# A nanobody against an Hpt domain-containing protein from Treponema sp.

Target sequence: MTISDAIQKLMPKPEETLERFSGNQEFLEMFVRKFPEDETIPAVREACQGDDWQKILAAVHTLKGTSGNFGFEALFNACSTVVTAIRAQDYDGARANIPNVLSELDTVCNILAQVE

Starting nanobody, numbered sequentially along its chain: QVQLQESGGGLVQAGGSLRLSCAASGRTSSIFYMGWFRQAPGTEREFVAAILWASSSTYYADSVKGRFTISIDKAKNTVYLQMNSLKPEDTAVYYCAAPGPDPRHSSEIYWGQGTQVTVSS

All structures and outcomes below are a model's predictions, not laboratory measurements.

## 1. P103K

The P103K form of the binder was predicted to grip the target less tightly than the starting design. In CDR3, P103 had rested against target R20, G68 and N69, its backbone hydrogen-bonded to R20. The lysine mutant could not be placed reliably, perhaps because proline's rigid ring had helped shape the loop.

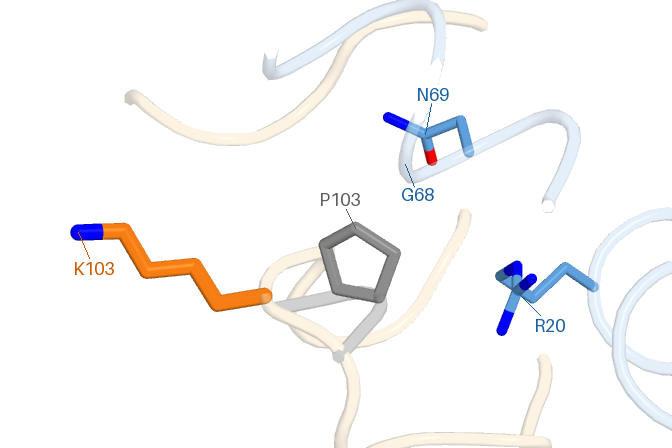
P103K laid onto the earlier pose near target R20, G68 and N69, with the old side chain gray, the new one orange and target residues blue. The close-ups each come from a single predicted structure, whose polar contacts are dashed; some don't hold up in repeat predictions, and the text doesn't count them.

## 2. F32L

Placed in the working design, still the starting sequence, F32L appeared unfavorable to predicted binding. The CDR1 phenylalanine had nestled among target F21, T66, N69 and F70, whereas the mutant's position was uncertain. Leucine is also hydrophobic, but probably could not replace a flat ring beside two aromatic partners.

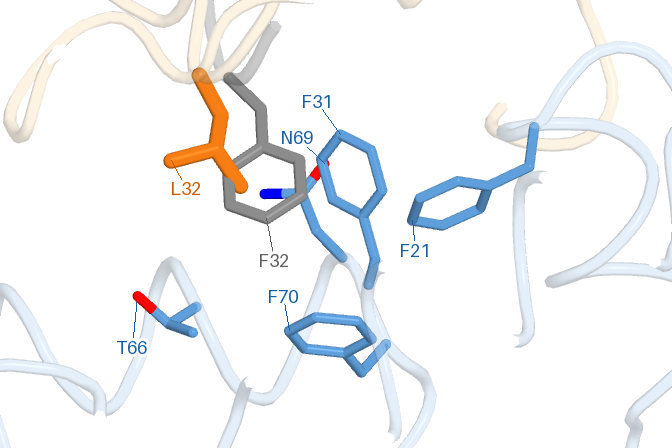
F32L laid onto the earlier pose, with target F21, F31, T66, N69 and F70.

## 3. P99M/S107H

For P99M/S107H, computed affinity was far lower than for the working design. Both positions lie in CDR3, where P99 had only grazed target R20 and S107 had hydrogen-bonded to target E19. No dependable complex emerged, and this mutant alone could not show which substitution was responsible.

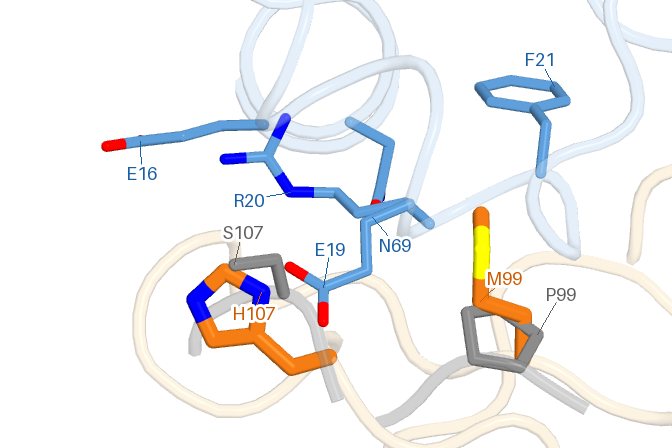
P99M/S107H with target E16, E19, R20, F21 and N69.

## 4. P103D

There was reason to expect that P103D would weaken binding. Aspartate kept none of proline's contacts with target R20, G68 and N69, despite a charge complementary to arginine. Binder I109 and W111 also lost touch with target S22. Since both charges had fared poorly here, the likelier common cause was loss of the proline ring.

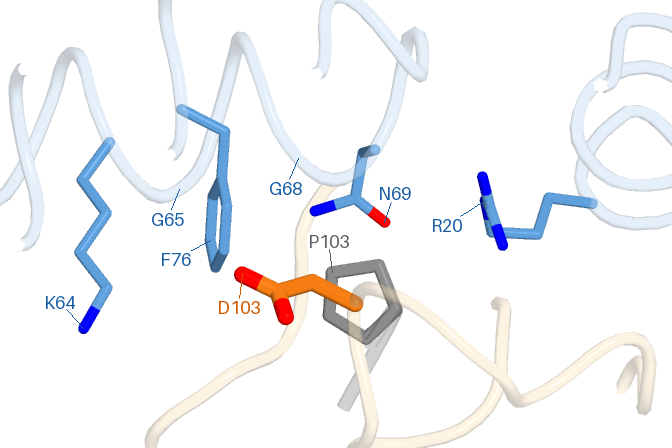
P103D with target R20, K64, G65, G68, N69 and F76.

## 5. Y59N/S107H

Y59N/S107H raised the predicted affinity and became the working design. In CDR2, N59 kept tyrosine's contacts with target M30, F31 and K34 and added a hydrogen bond to K34. In CDR3, H107 traded serine's hydrogen bond to target E19 for bonds to E16 and R20, while lying against all three. Binder Y33 lost contact with target F31.

Histidine can both donate and accept hydrogen bonds, which plausibly suited this patch of mixed charge, but the credit belonged to the pair.

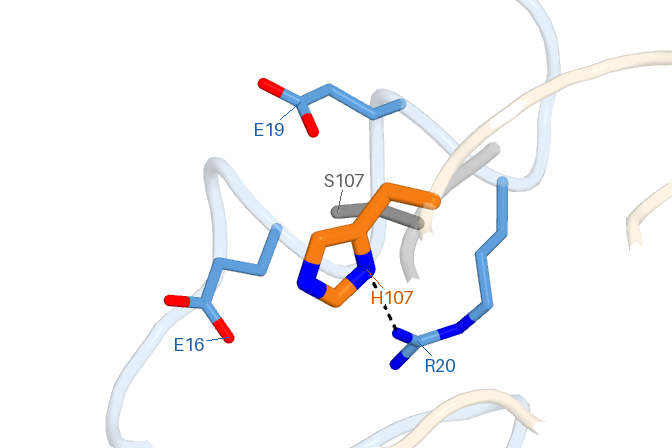
S107H with target E16, E19 and R20.

## 6. Y33M

The Y33M mutant was predicted to bind much less strongly than the working design. In CDR1, Y33 had hydrogen-bonded to the backbone of target R20 and leaned against target F21 and F27. Methionine offers neither a hydroxyl nor an aromatic ring, and the model found no convincing placement for the mutant.

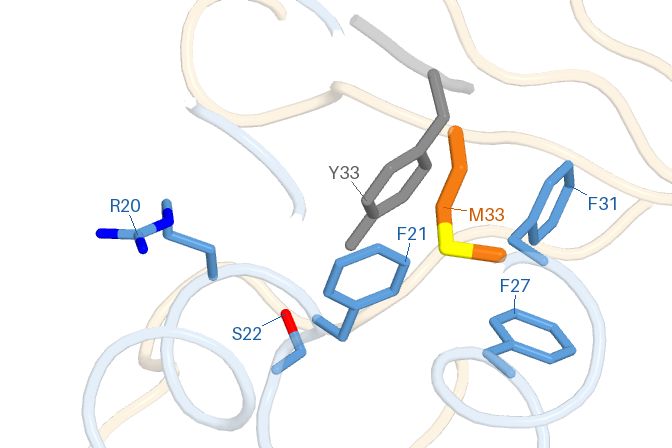
Y33M with target R20, F21, S22, F27 and F31.

## 7. L52F/R104Q

The L52F/R104Q form was modelled as holding the target less tightly. In CDR2, F52 kept leucine's contact with target F31 and also reached F70. In CDR3, Q104 lay against target F76 as arginine had, and binder Y33 regained target F31. These added contacts did not explain the decline, and neither substitution could be singled out.

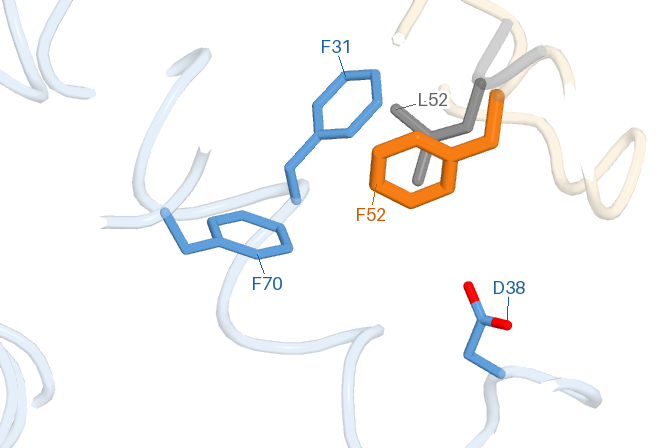
L52F with target F31, D38 and F70.

## 8. Y33F

In the working design, Y33F proved highly unfavorable to predicted binding. Phenylalanine preserved the ring that had met target F21 and F27, yet the complex could no longer be modelled with confidence. Only the hydroxyl had been removed, suggesting that the hydrogen bond to the backbone of target R20 was an important anchor.

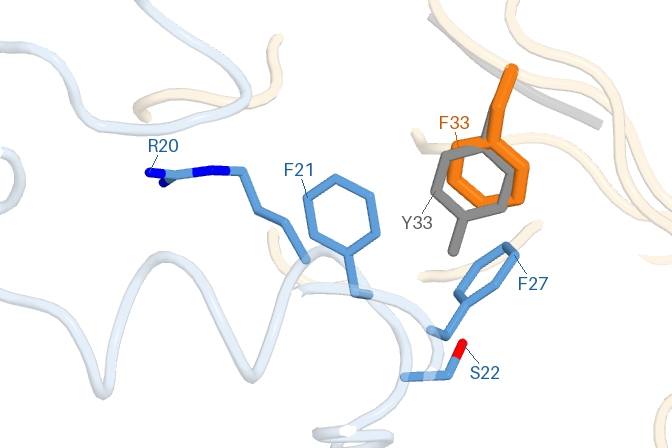
Y33F with target R20, F21, S22 and F27.

## 9. L52F/R104M

With L52F/R104M, computed affinity fell below that of the working design. Binder F52 again touched target F31 and F70, and binder Y33 again recovered F31. M104 reached target G68 and E73 as well as F76, so a wider footprint was no guarantee of improvement. The shared L52F was a suspect, but both double mutants had also removed the charge of binder R104.

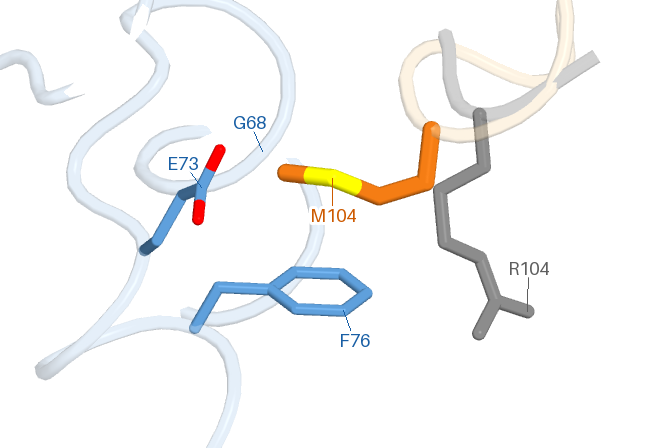
R104M with target G68, E73 and F76.

## 10. Y33W/S55D

Y33W/S55D was expected to make binding much weaker, and the mutant had no well-defined position on the target. Tryptophan replaced the tyrosine bonded to the backbone of target R20 with a bulkier ring lacking a hydroxyl. In CDR2, S55 had hydrogen-bonded to target D38, which an aspartate might repel. Either substitution could have done the damage.

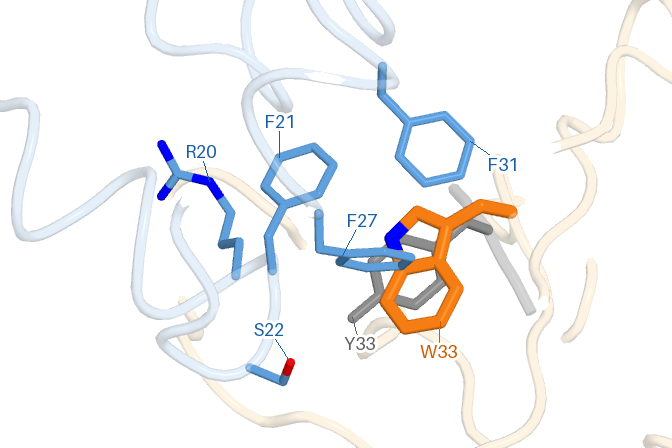
Y33W with target R20, F21, S22, F27 and F31.

## 11. F32Y

F32Y sharply lowered the predicted affinity. The ring that had sat among target F21, T66, N69 and F70 gained only a hydroxyl, but the binding mode became uncertain. Together with F32L, this suggested a site closely fitted to phenylalanine, with little tolerance for another shape or an added polar group.

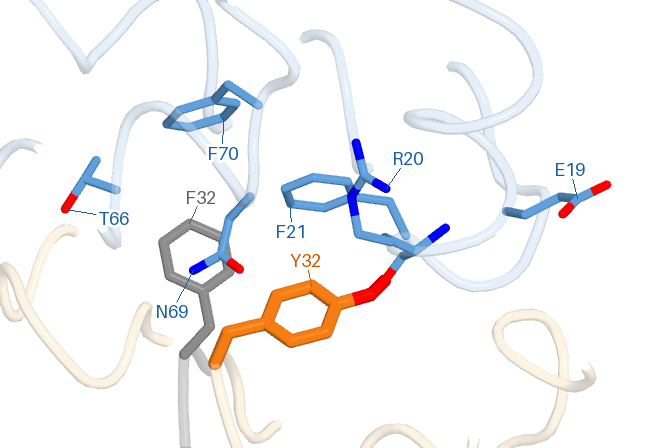
F32Y with target E19, R20, F21, T66, N69 and F70.

## 12. T58D

The T58D mutant was predicted to bind more strongly than the working design, and replaced it. This CDR2 position had already hydrogen-bonded to target K34 through its backbone. Aspartate kept that bond and formed a salt bridge with the same lysine, so charge complementarity was a plausible source of the gain.

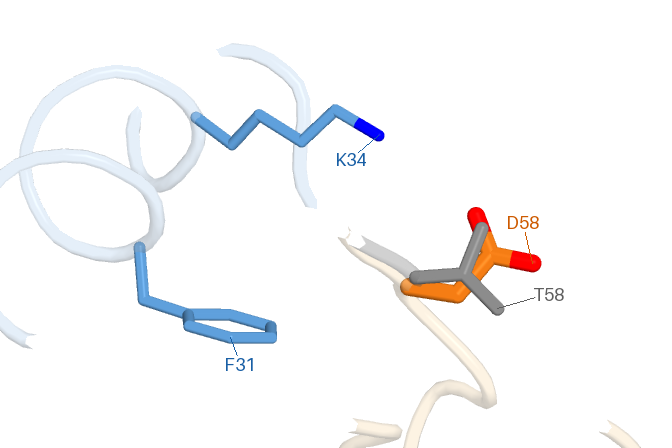
T58D with target F31 and K34.

## 13. P99M

The P99M form was computed to grip the target far less tightly, with no reliable placement. Binder P99 had only brushed target R20, so direct contact hardly explained the loss, and the proline may instead have set the course of CDR3. This substitution could by itself have accounted for the earlier P99M/S107H result.

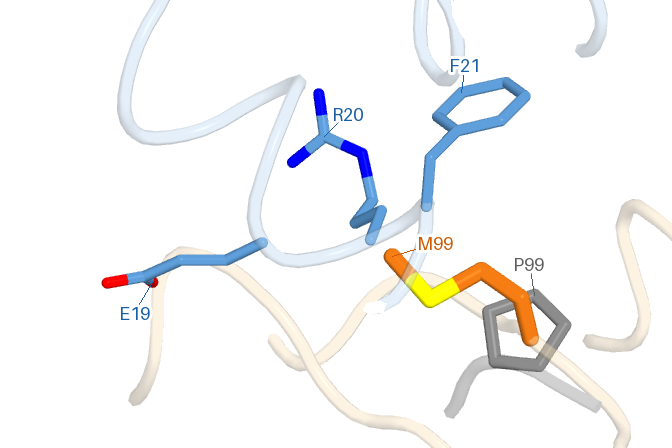
P99M laid onto the earlier pose, with target E19, R20 and F21.

## 14. Y33F/N59Y

Introduced into the working design, Y33F/N59Y appeared very unfavorable to predicted binding, and the model did not settle on a complex. Binder N59 had by now been hydrogen-bonded to the backbone of target M30 while touching M30 and F31. Because Y33F alone had caused a large loss, little could be learned about restoring tyrosine at position 59.

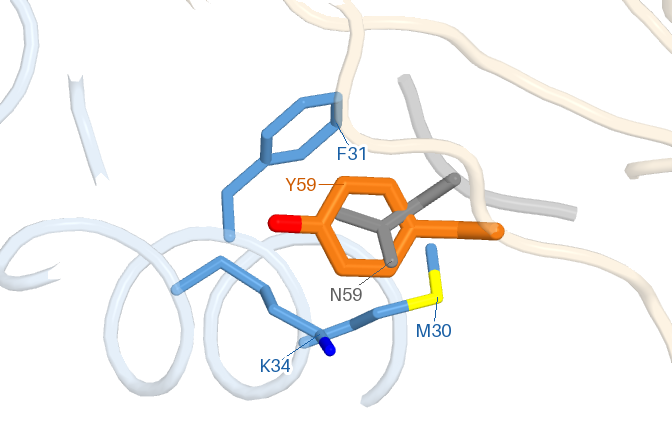
N59Y with target M30, F31 and K34.

## 15. E108R

For E108R, predicted affinity was higher, and the mutant became the working design. Neither glutamate nor arginine at this CDR3 position made lasting contact with the target, so the contacts left the gain unexplained. The charge reversal might have acted on loop conformation or through longer-range electrostatics.

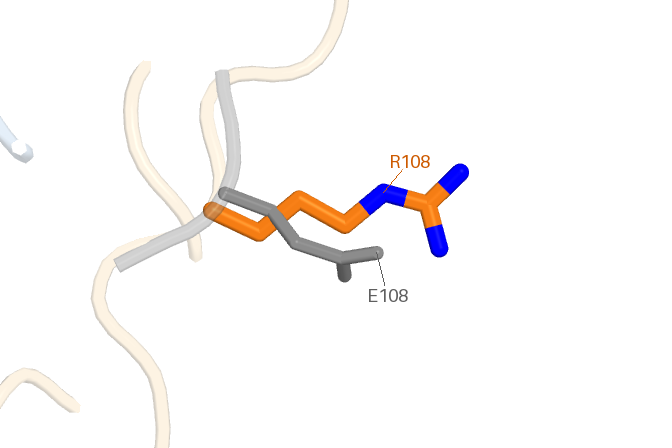
E108R, with no target residue close enough to be drawn.

## 16. L52M

There was reason to expect much weaker binding from L52M. Like phenylalanine, methionine at this binder position kept contact with target F31 and extended to F70. Meanwhile, binder N59 lost its hydrogen bond to the backbone of target M30. A side chain reaching farther than leucine may have disturbed the seating of CDR2, a reading also compatible with both L52F mutants.

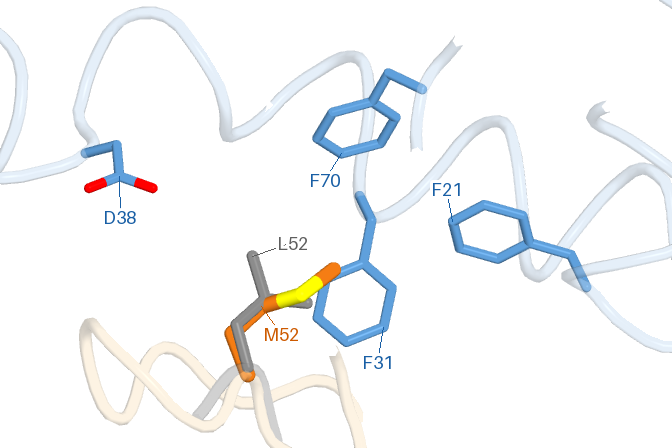
L52M with target F21, F31, D38 and F70.

## What the predictions favored

The best design carried T58D/Y59N/S107H/E108R. It was predicted to bind far better than the starting nanobody, with a confidently modelled interface.

Final sequence: QVQLQESGGGLVQAGGSLRLSCAASGRTSSIFYMGWFRQAPGTEREFVAAILWASSSDNYADSVKGRFTISIDKAKNTVYLQMNSLKPEDTAVYYCAAPGPDPRHSHRIYWGQGTQVTVSS

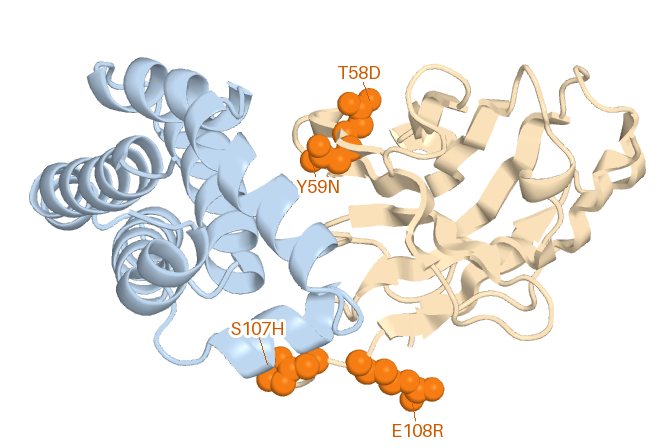
The whole final complex, with the target pale blue, the binder pale orange and side chains that differ from the start as orange spheres.

The predictions favored a closely fitted hydrophobic center against target F21, F27, M30, F31 and F70. On the binder, this meant phenylalanine at 32, tyrosine at 33 with its hydrogen bond to the backbone of target R20, and leucine at 52. Binder F37, F47, A50, I109 and W111 also met the target, but were never varied.

Around that center, polar side chains were favored. Binder H107 engaged target E16, E19 and R20, and binder N59 bonded to the backbone of target M30, although these two substitutions improved the design only as a pair. Aspartate was preferred at binder 58, beside target K34, though the final model retained only its backbone hydrogen bond and not the salt bridge. Arginine was preferred at binder 108 without any steady contact. Binder S55 and R104, facing target D38 and F76 respectively, were changed only alongside other residues, so their requirements remained open.

The predictions argued against replacing the CDR3 prolines at binder 99 and 103, making even conservative changes at 32 or 33, and extending the side chain at 52 toward target F70.